Researcher: What surface of the target does the binder cover?

Modeller: A helical patch with its neighbouring loop, plus the C-terminal tail, of a bacterial carrier domain-containing protein. All structures and effects here are computed predictions, with no experiment to confirm them.

Researcher: The target sequence is MSENTYQPAILAFLREQFPDAVDDGPITETTPLMTSGVLDSLRIAVLMTFIRDRLGLLVPLEKIDAENFADVRSIAALLDEADPVPAATGGRR

The starting antibody Fv, numbered sequentially along each chain, is VH: QVQLVQSGAEVKKPGASVKVSCKAFGYTFTDHWMHWVRQAPGQGLEWVGWIDPEDGETRYAQKFQGRVTMTRDTSISTAYMELSRLRSDDTAVYYCARFTYDVFGQLQAYWGQGTMVTVSS VL: DIQMTQSPSSVSASVGDRVTIACQASQSVYKFLNWYQQRPGKAPQLLIYKASSLKSGVPSRFSGSGSGTDFTLTINSLQPEDFATYYCQQIVDVPVTFGGGTKLEIK

Predicted complex (target, then binder):
Amino acid sequence: MSENTYQPAILAFLREQFPDAVDDGPITETTPLMTSGVLDSLRIAVLMTFIRDRLGLLVPLEKIDAENFADVRSIAALLDEADPVPAATGGRR
Amino acid sequence: QVQLVQSGAEVKKPGASVKVSCKAFGYTFTDHWMHWVRQAPGQGLEWVGWIDPEDGETRYAQKFQGRVTMTRDTSISTAYMELSRLRSDDTAVYYCARFTYDVFGQLQAYWGQGTMVTVSS
Amino acid sequence: DIQMTQSPSSVSASVGDRVTIACQASQSVYKFLNWYQQRPGKAPQLLIYKASSLKSGVPSRFSGSGSGTDFTLTINSLQPEDFATYYCQQIVDVPVTFGGGTKLEIK
């Protein structure tokens, strides 16, 4: 799939969960997330829970870095290559 | 911190039923499927099925379909497996287990201590 | 159903030896292959998940490799406490299936 597969879901999630994170408008697919402070360690954990539980994807810890999480576009590209949560595990809540 | 504590050993006659319990500690019981796996003496591990404690949905291995029922009581964080029409080849240790990935993609696997079920005439 | 074939069924080795155990899936499980150690009278304990990722607290002499259908568990510098039975497991699809086990006996 393309980066567009996950961009809308990530944008909607960030806008809903962190509505006050950006003063000058809604988060876009190119809004800096790490350097602007929109994502801190706590907010990354909330996002990772969404990715696993709602999107059904596993992102390994070593992939959580400033480059991959720089903006929504970068996160979506990462998720295009992520492994699906295996069907038999059942831990989405 | 996570712990699964199972009921004690059972001795049953052929044709009877057995109900094994598994009480969960240290996590939100309804957030994770509970699997049941058995092991006959000297044999390998055999999956019996799973239950989703959230809604009670179940899936059973084909060989147990019609003889096994998995249930739960969310008020006491306890899962149950009942096996009916027991035969001697149902003699095994029955485990409950939880296999879930955390948010960083690490598998968290927890097993109960096992419940020996012996079926003999 | 995904069949898991494990070999050998048993192996004898000396302390300090290197031991390899193979696991083959009847269809691709990608990298979602787990290895367990089971000591007599105890529940299985996770050693390795996702083919090669070591569970926290597991000694570094254990390693795993493979993807798709062919996987190996390697124990370097075998220790007396490694006497146990080892199982591979797939959780990609139901029914969850295990290899038949490999009993490791210390000479």

What does heavy-chain D102Y do?

Modeller: The predicted effect is negative. This CDR-H3 aspartate only grazes target R52 and L58, so its contacts don't explain the loss, and the tyrosine candidate cannot be placed reliably.

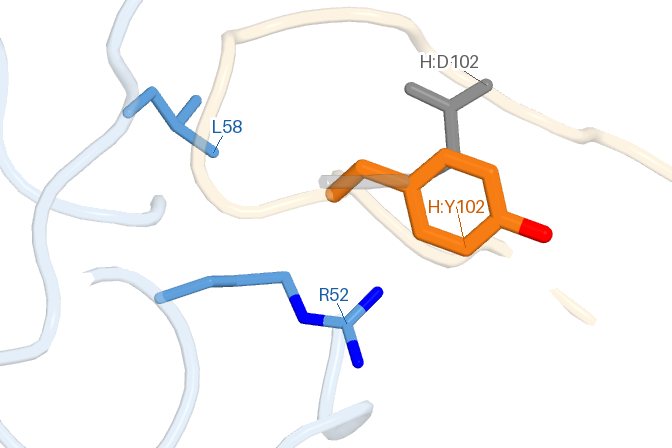
Heavy-chain D102Y is overlaid on the earlier pose near target R52 and L58, with the old side chain gray, the new orange and target residues blue. The close-ups each come from a single predicted structure, whose polar contacts are dashed; the text counts only contacts that most of the models share.

Researcher: And light-chain F32V?

Modeller: It is expected to hurt. The CDR-L1 phenylalanine lies against target L58, D83 and P86. With valine the pose is uncertain; a short, branched side chain probably cannot span that patch.

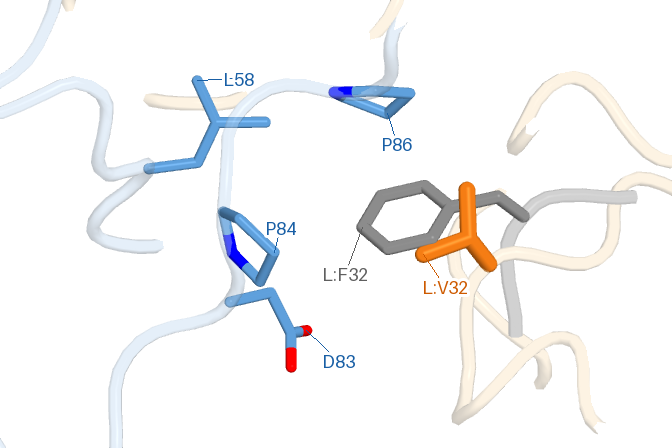
Light-chain F32V is shown with target L58, D83, P84 and P86.

Researcher: What about heavy-chain V103F?

Modeller: That is predicted to weaken binding. The CDR-H3 valine nestles against the target helix at M48, T49 and R52. A ring may be too bulky there, though no dependable pose shows it.

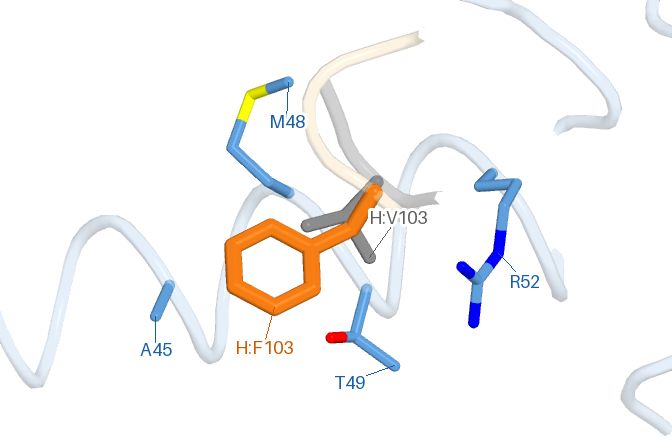
Heavy-chain V103F appears beside target A45, M48, T49 and R52.

Researcher: And heavy-chain D102W + V103E?

Modeller: The pair is predicted to diminish binding, and its placement is unclear. It adds bulk near target R52 and L58 and swaps the helix-facing valine for a charge, which is costly to bury. Either mutation could be responsible.

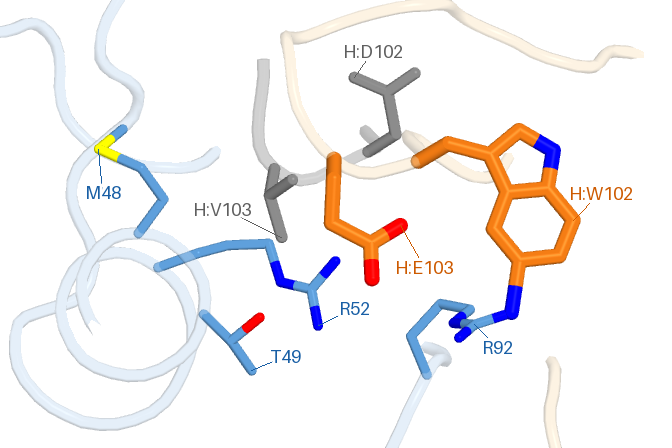
Heavy-chain D102W + V103E is shown with target M48, T49, R52 and R92.

Researcher: How does light-chain V92M fare?

Modeller: Predicted binding is about the same. Both CDR-L3 residues form a backbone hydrogen bond with target A87, which plausibly explains the tolerance, although heavy-chain W33 loses contact with target T89.

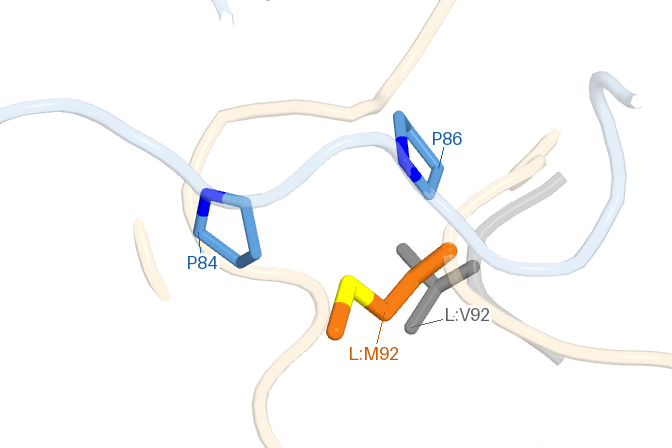
Light-chain V92M appears with target P84 and P86.

Researcher: And heavy-chain E54L?

Modeller: The predicted effect is neutral. The CDR-H2 glutamate only brushes target R93, and leucine finds no lasting partner, so that charge seems to contribute little.

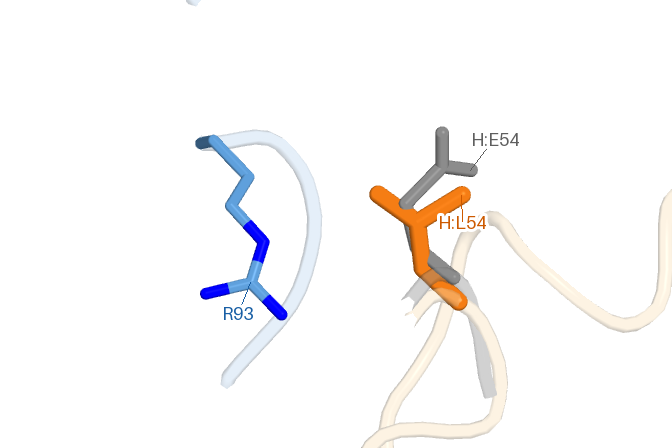
Heavy-chain E54L is shown near target R93.

Researcher: What happens with heavy-chain W33M?

Modeller: No appreciable change is expected. The CDR-H1 tryptophan covers target A88, T89 and G90, with a backbone hydrogen bond to G90, whereas methionine merely skims G90 and R92. The contacts don't explain why that loss is tolerated.

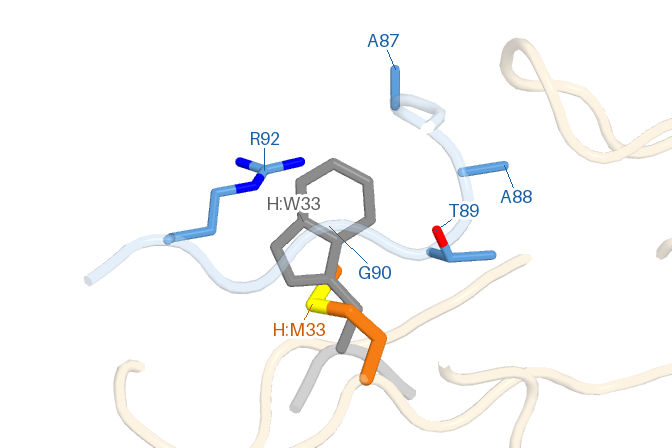
Heavy-chain W33M appears with target A87, A88, T89, G90 and R92.

Researcher: And heavy-chain F99Y?

Modeller: It leaves predicted binding essentially unchanged. This CDR-H3 ring goes from grazing target T89 to grazing A88 and T89, with no evident hydrogen bond to the target for the added hydroxyl. The starting sequence remains the best design so far.

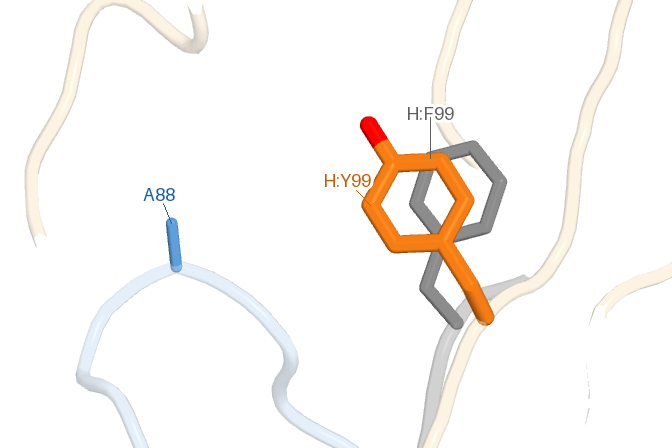
Heavy-chain F99Y is shown beside target A88.

Researcher: What about heavy-chain T100S + light-chain F32W?

Modeller: This candidate is predicted to strengthen binding, and both mutations carry forward. In CDR-H3, threonine rests against target G91, while serine just brushes T89. The tryptophan keeps phenylalanine's contacts with target L58, D83 and P86, and light-chain K50 gains a salt bridge to D83. The broader ring may cover that patch better, but the two contributions cannot be separated.

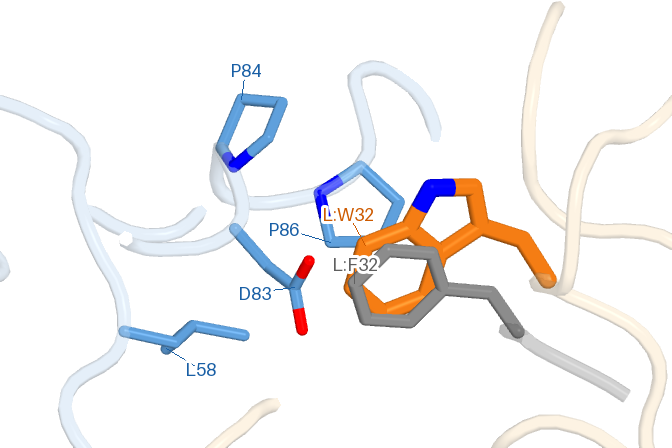
Light-chain F32W appears with target L58, D83, P84 and P86.

Researcher: From there, what does heavy-chain Y101E + F104E do?

Modeller: Its predicted effect is negative. In CDR-H3, Y101 lies against target L58 and P86 and hydrogen-bonds through its backbone to R52. F104 meets target L61 and I64, with a backbone bond to L61. Neither glutamate holds a steady contact, and the pose shifts, trading contacts at target T89, R92 and R93 for others at P84 and A88. Carboxylates probably suit the rings' nonpolar sites poorly.

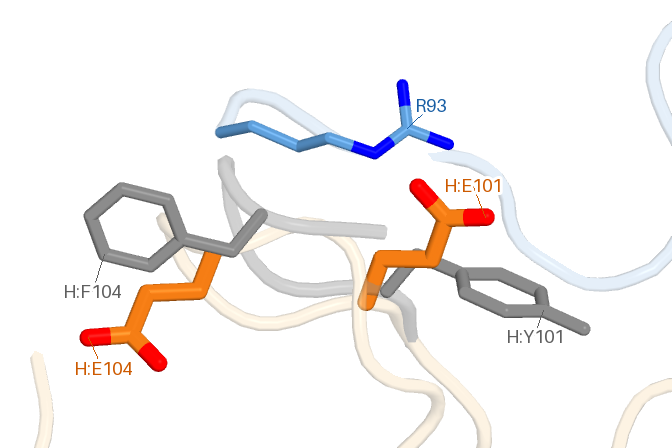
Heavy-chain Y101E + F104E is shown with target R93, the old binder overlaid on the new pose.

Researcher: And heavy-chain D52G + S100T?

Modeller: That is expected to hurt badly, and no reliable pose emerges. Glycine removes the CDR-H2 aspartate's salt bridge to target R92 and may loosen the loop, while threonine reverses the earlier mutation near target T89. The blame could lie with either or both.

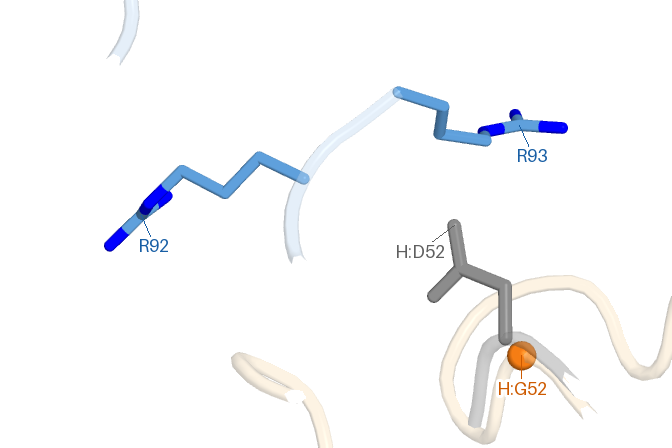
Heavy-chain D52G appears with target R92 and R93.

Researcher: How about heavy-chain D31W?

Modeller: It is predicted to diminish binding. Both CDR-H1 residues lean on target R93, and tryptophan adds a backbone hydrogen bond with R92, but light-chain K50 loses its salt bridge to target D83. That loss, or removing a negative charge beside the target's terminal arginines, may outweigh the new bond.

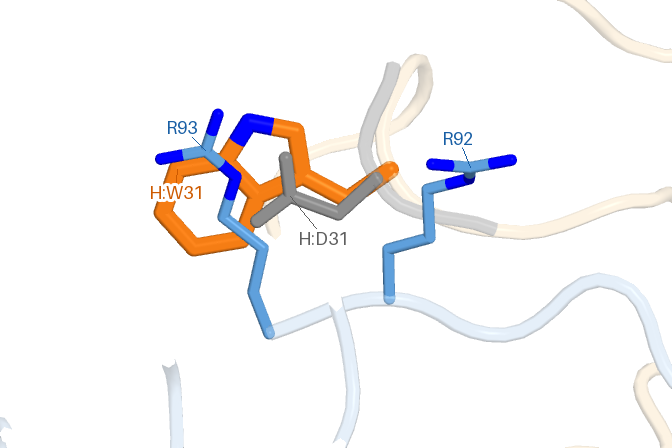
Heavy-chain D31W is shown beside target R92 and R93.

Researcher: And light-chain W32F + V92Y?

Modeller: The predicted effect is negative. Phenylalanine retains target P86 but gives up L58 and D83. Tyrosine makes a backbone hydrogen bond with target A87, which valine now only grazes, yet light-chain I91 loses its contact with target P86 and its backbone bond to A88. A smaller ring and a bulkier neighbour may together unsettle the tail.

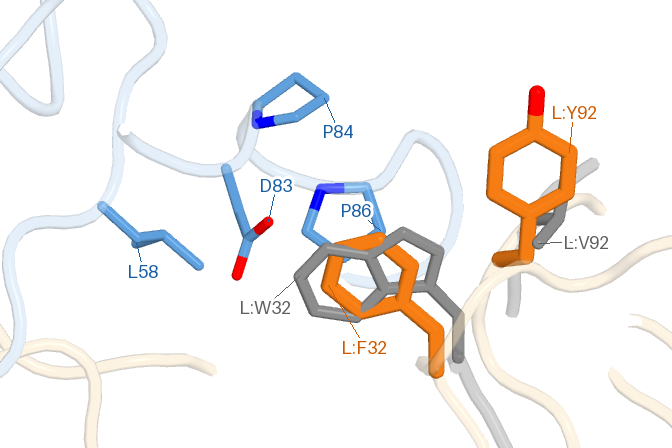
Light-chain W32F + V92Y appears with target L58, D83, P84 and P86.

Researcher: What does heavy-chain Y101W do?

Modeller: It is expected to help, and it joins the best design so far. Tryptophan preserves the backbone bond to target R52 and the contacts with L58 and P86, and adds a hydrogen bond to T89. An indole offers both a broad nonpolar face and an NH donor, which may suit this site. The gain comes even though heavy-chain V103 lets go of target R52, and light-chain I91 loses its P86 contact and A88 bond.

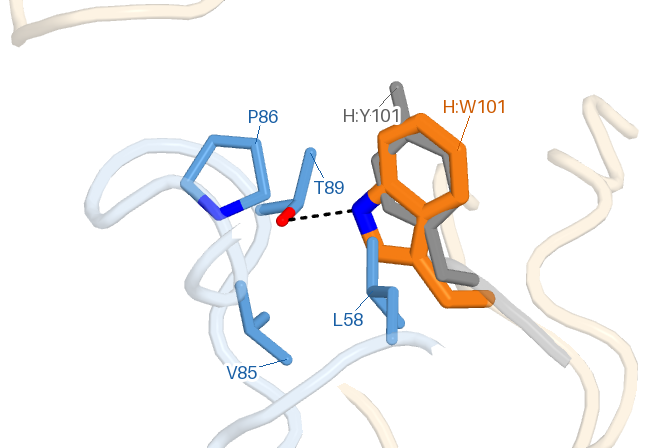
Heavy-chain Y101W is shown with target L58, V85, P86 and T89.

Researcher: And heavy-chain E54Q?

Modeller: Predicted binding holds level, so glutamate stays. Both side chains only skim target R93, again suggesting that this charge is dispensable.

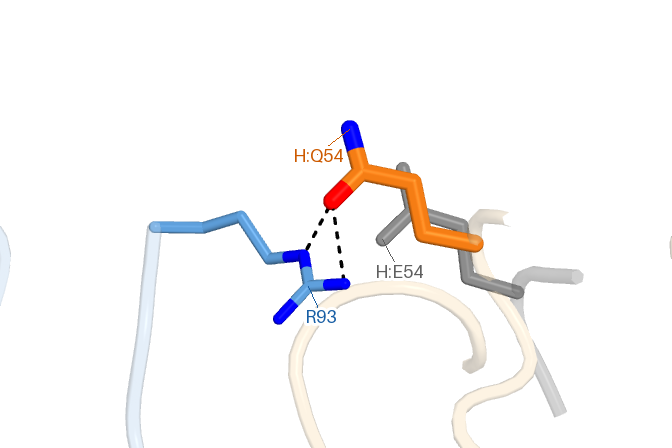
Heavy-chain E54Q appears near target R93.

Researcher: What about heavy-chain W101V + light-chain W32F?

Modeller: This candidate is predicted to weaken binding. Valine keeps the backbone bond to target R52 and touches L58 and T89, but loses the P86 contact and the T89 hydrogen bond. Phenylalanine still reaches target L58, D83 and P86. Heavy-chain F104 loses its backbone bond to target L61, while other heavy-chain contacts form at R52, A88 and G90. Shrinking both side chains probably leaves target P86 less well enclosed.

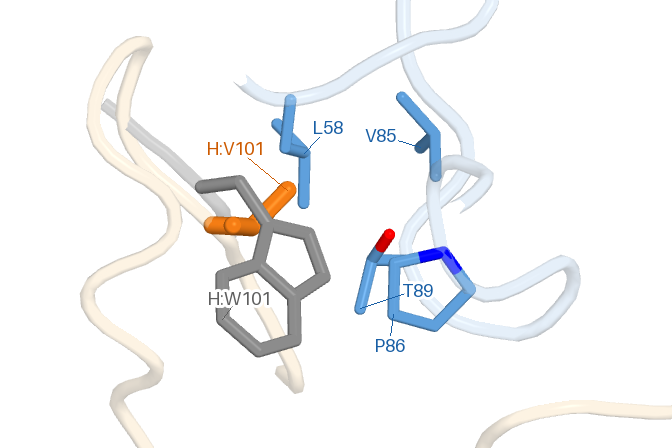
Heavy-chain W101V is shown with target L58, V85, P86 and T89.

Researcher: And heavy-chain D52N?

Modeller: The predicted effect is neutral, so aspartate stays. Its salt bridge, now with target R93, disappears, and asparagine makes no stable contact. Lost charge alone therefore seems unlikely to explain the D52G + S100T result.

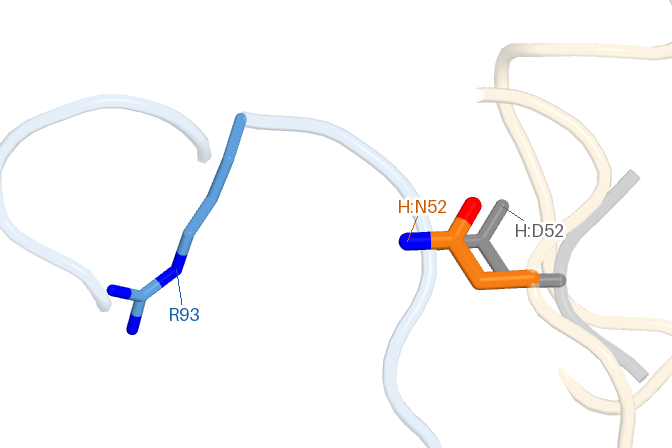
Heavy-chain D52N appears near target R93.

Researcher: How does light-chain V92A fare?

Modeller: It is predicted to boost binding and is kept. Valine grazes target A87 and A88; alanine grazes those and P86. Nearby, light-chain Y30 gains contact and a hydrogen bond with target D83, and light-chain I91 recovers its backbone bond to A88. Alanine may let its neighbours settle closer, though methionine's neutral result argues against a simple size rule.

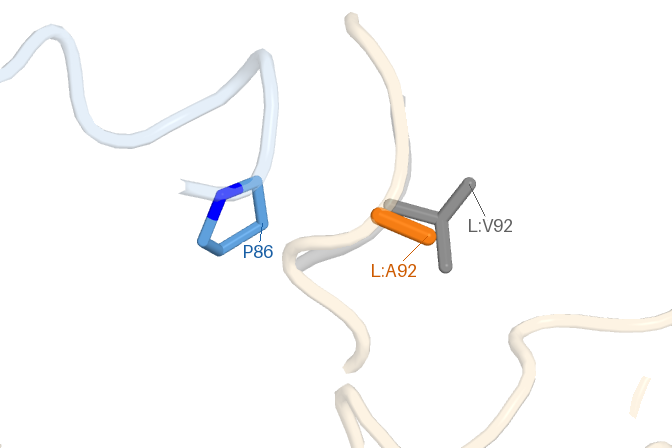
Light-chain V92A is shown beside target P86.

Researcher: Which design comes out best overall?

Modeller: The one carrying heavy-chain T100S + Y101W and light-chain F32W + V92A. It is predicted to bind far better than the start, with a confidently modelled interface. Its sequence is VH: QVQLVQSGAEVKKPGASVKVSCKAFGYTFTDHWMHWVRQAPGQGLEWVGWIDPEDGETRYAQKFQGRVTMTRDTSISTAYMELSRLRSDDTAVYYCARFSWDVFGQLQAYWGQGTMVTVSS VL: DIQMTQSPSSVSASVGDRVTIACQASQSVYKWLNWYQQRPGKAPQLLIYKASSLKSGVPSRFSGSGSGTDFTLTINSLQPEDFATYYCQQIADVPVTFGGGTKLEIK

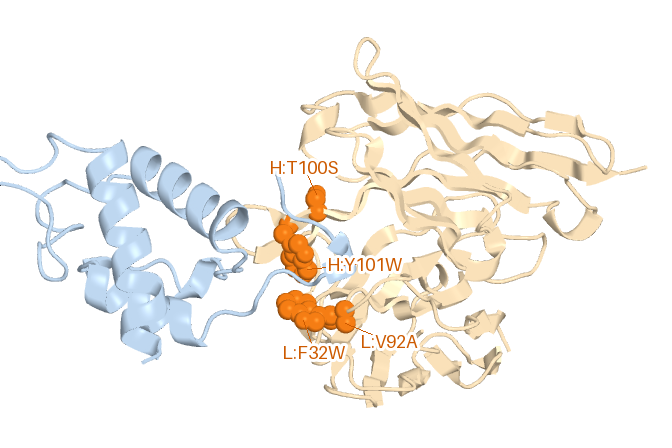
The whole final complex shows the target in pale blue, the binder in pale orange and side chains that differ from the start as orange spheres.

Researcher: So what does this target want from a binder?

Modeller: The predictions favor broad aromatic side chains around target L58 and P86: tryptophan at heavy-chain 101, which also hydrogen-bonds to target T89, and probably at light-chain 32, though its advantage over phenylalanine is never isolated. They favor keeping compact, nonpolar heavy-chain V103 against target M48 and T49, and aromatic heavy-chain F104 against L61 and I64.

Along the tail, they favor alanine at light-chain 92, with light-chain I91 bonded to the backbone of target A88. In the best model, target D83 has polar partners in light-chain Y30 and K31, and target R93 has acidic heavy-chain D31 beside it. Heavy-chain 33, 54 and 99 tolerate the substitutions tried, and heavy-chain 52 accepts asparagine.

The predictions disfavor valine at light-chain 32 and bulky rings at heavy-chain 31, 102 and 103. From paired mutations only, they also caution against glutamate at heavy-chain 101, 103 or 104, valine at heavy-chain 101, glycine at heavy-chain 52 and tyrosine at light-chain 92.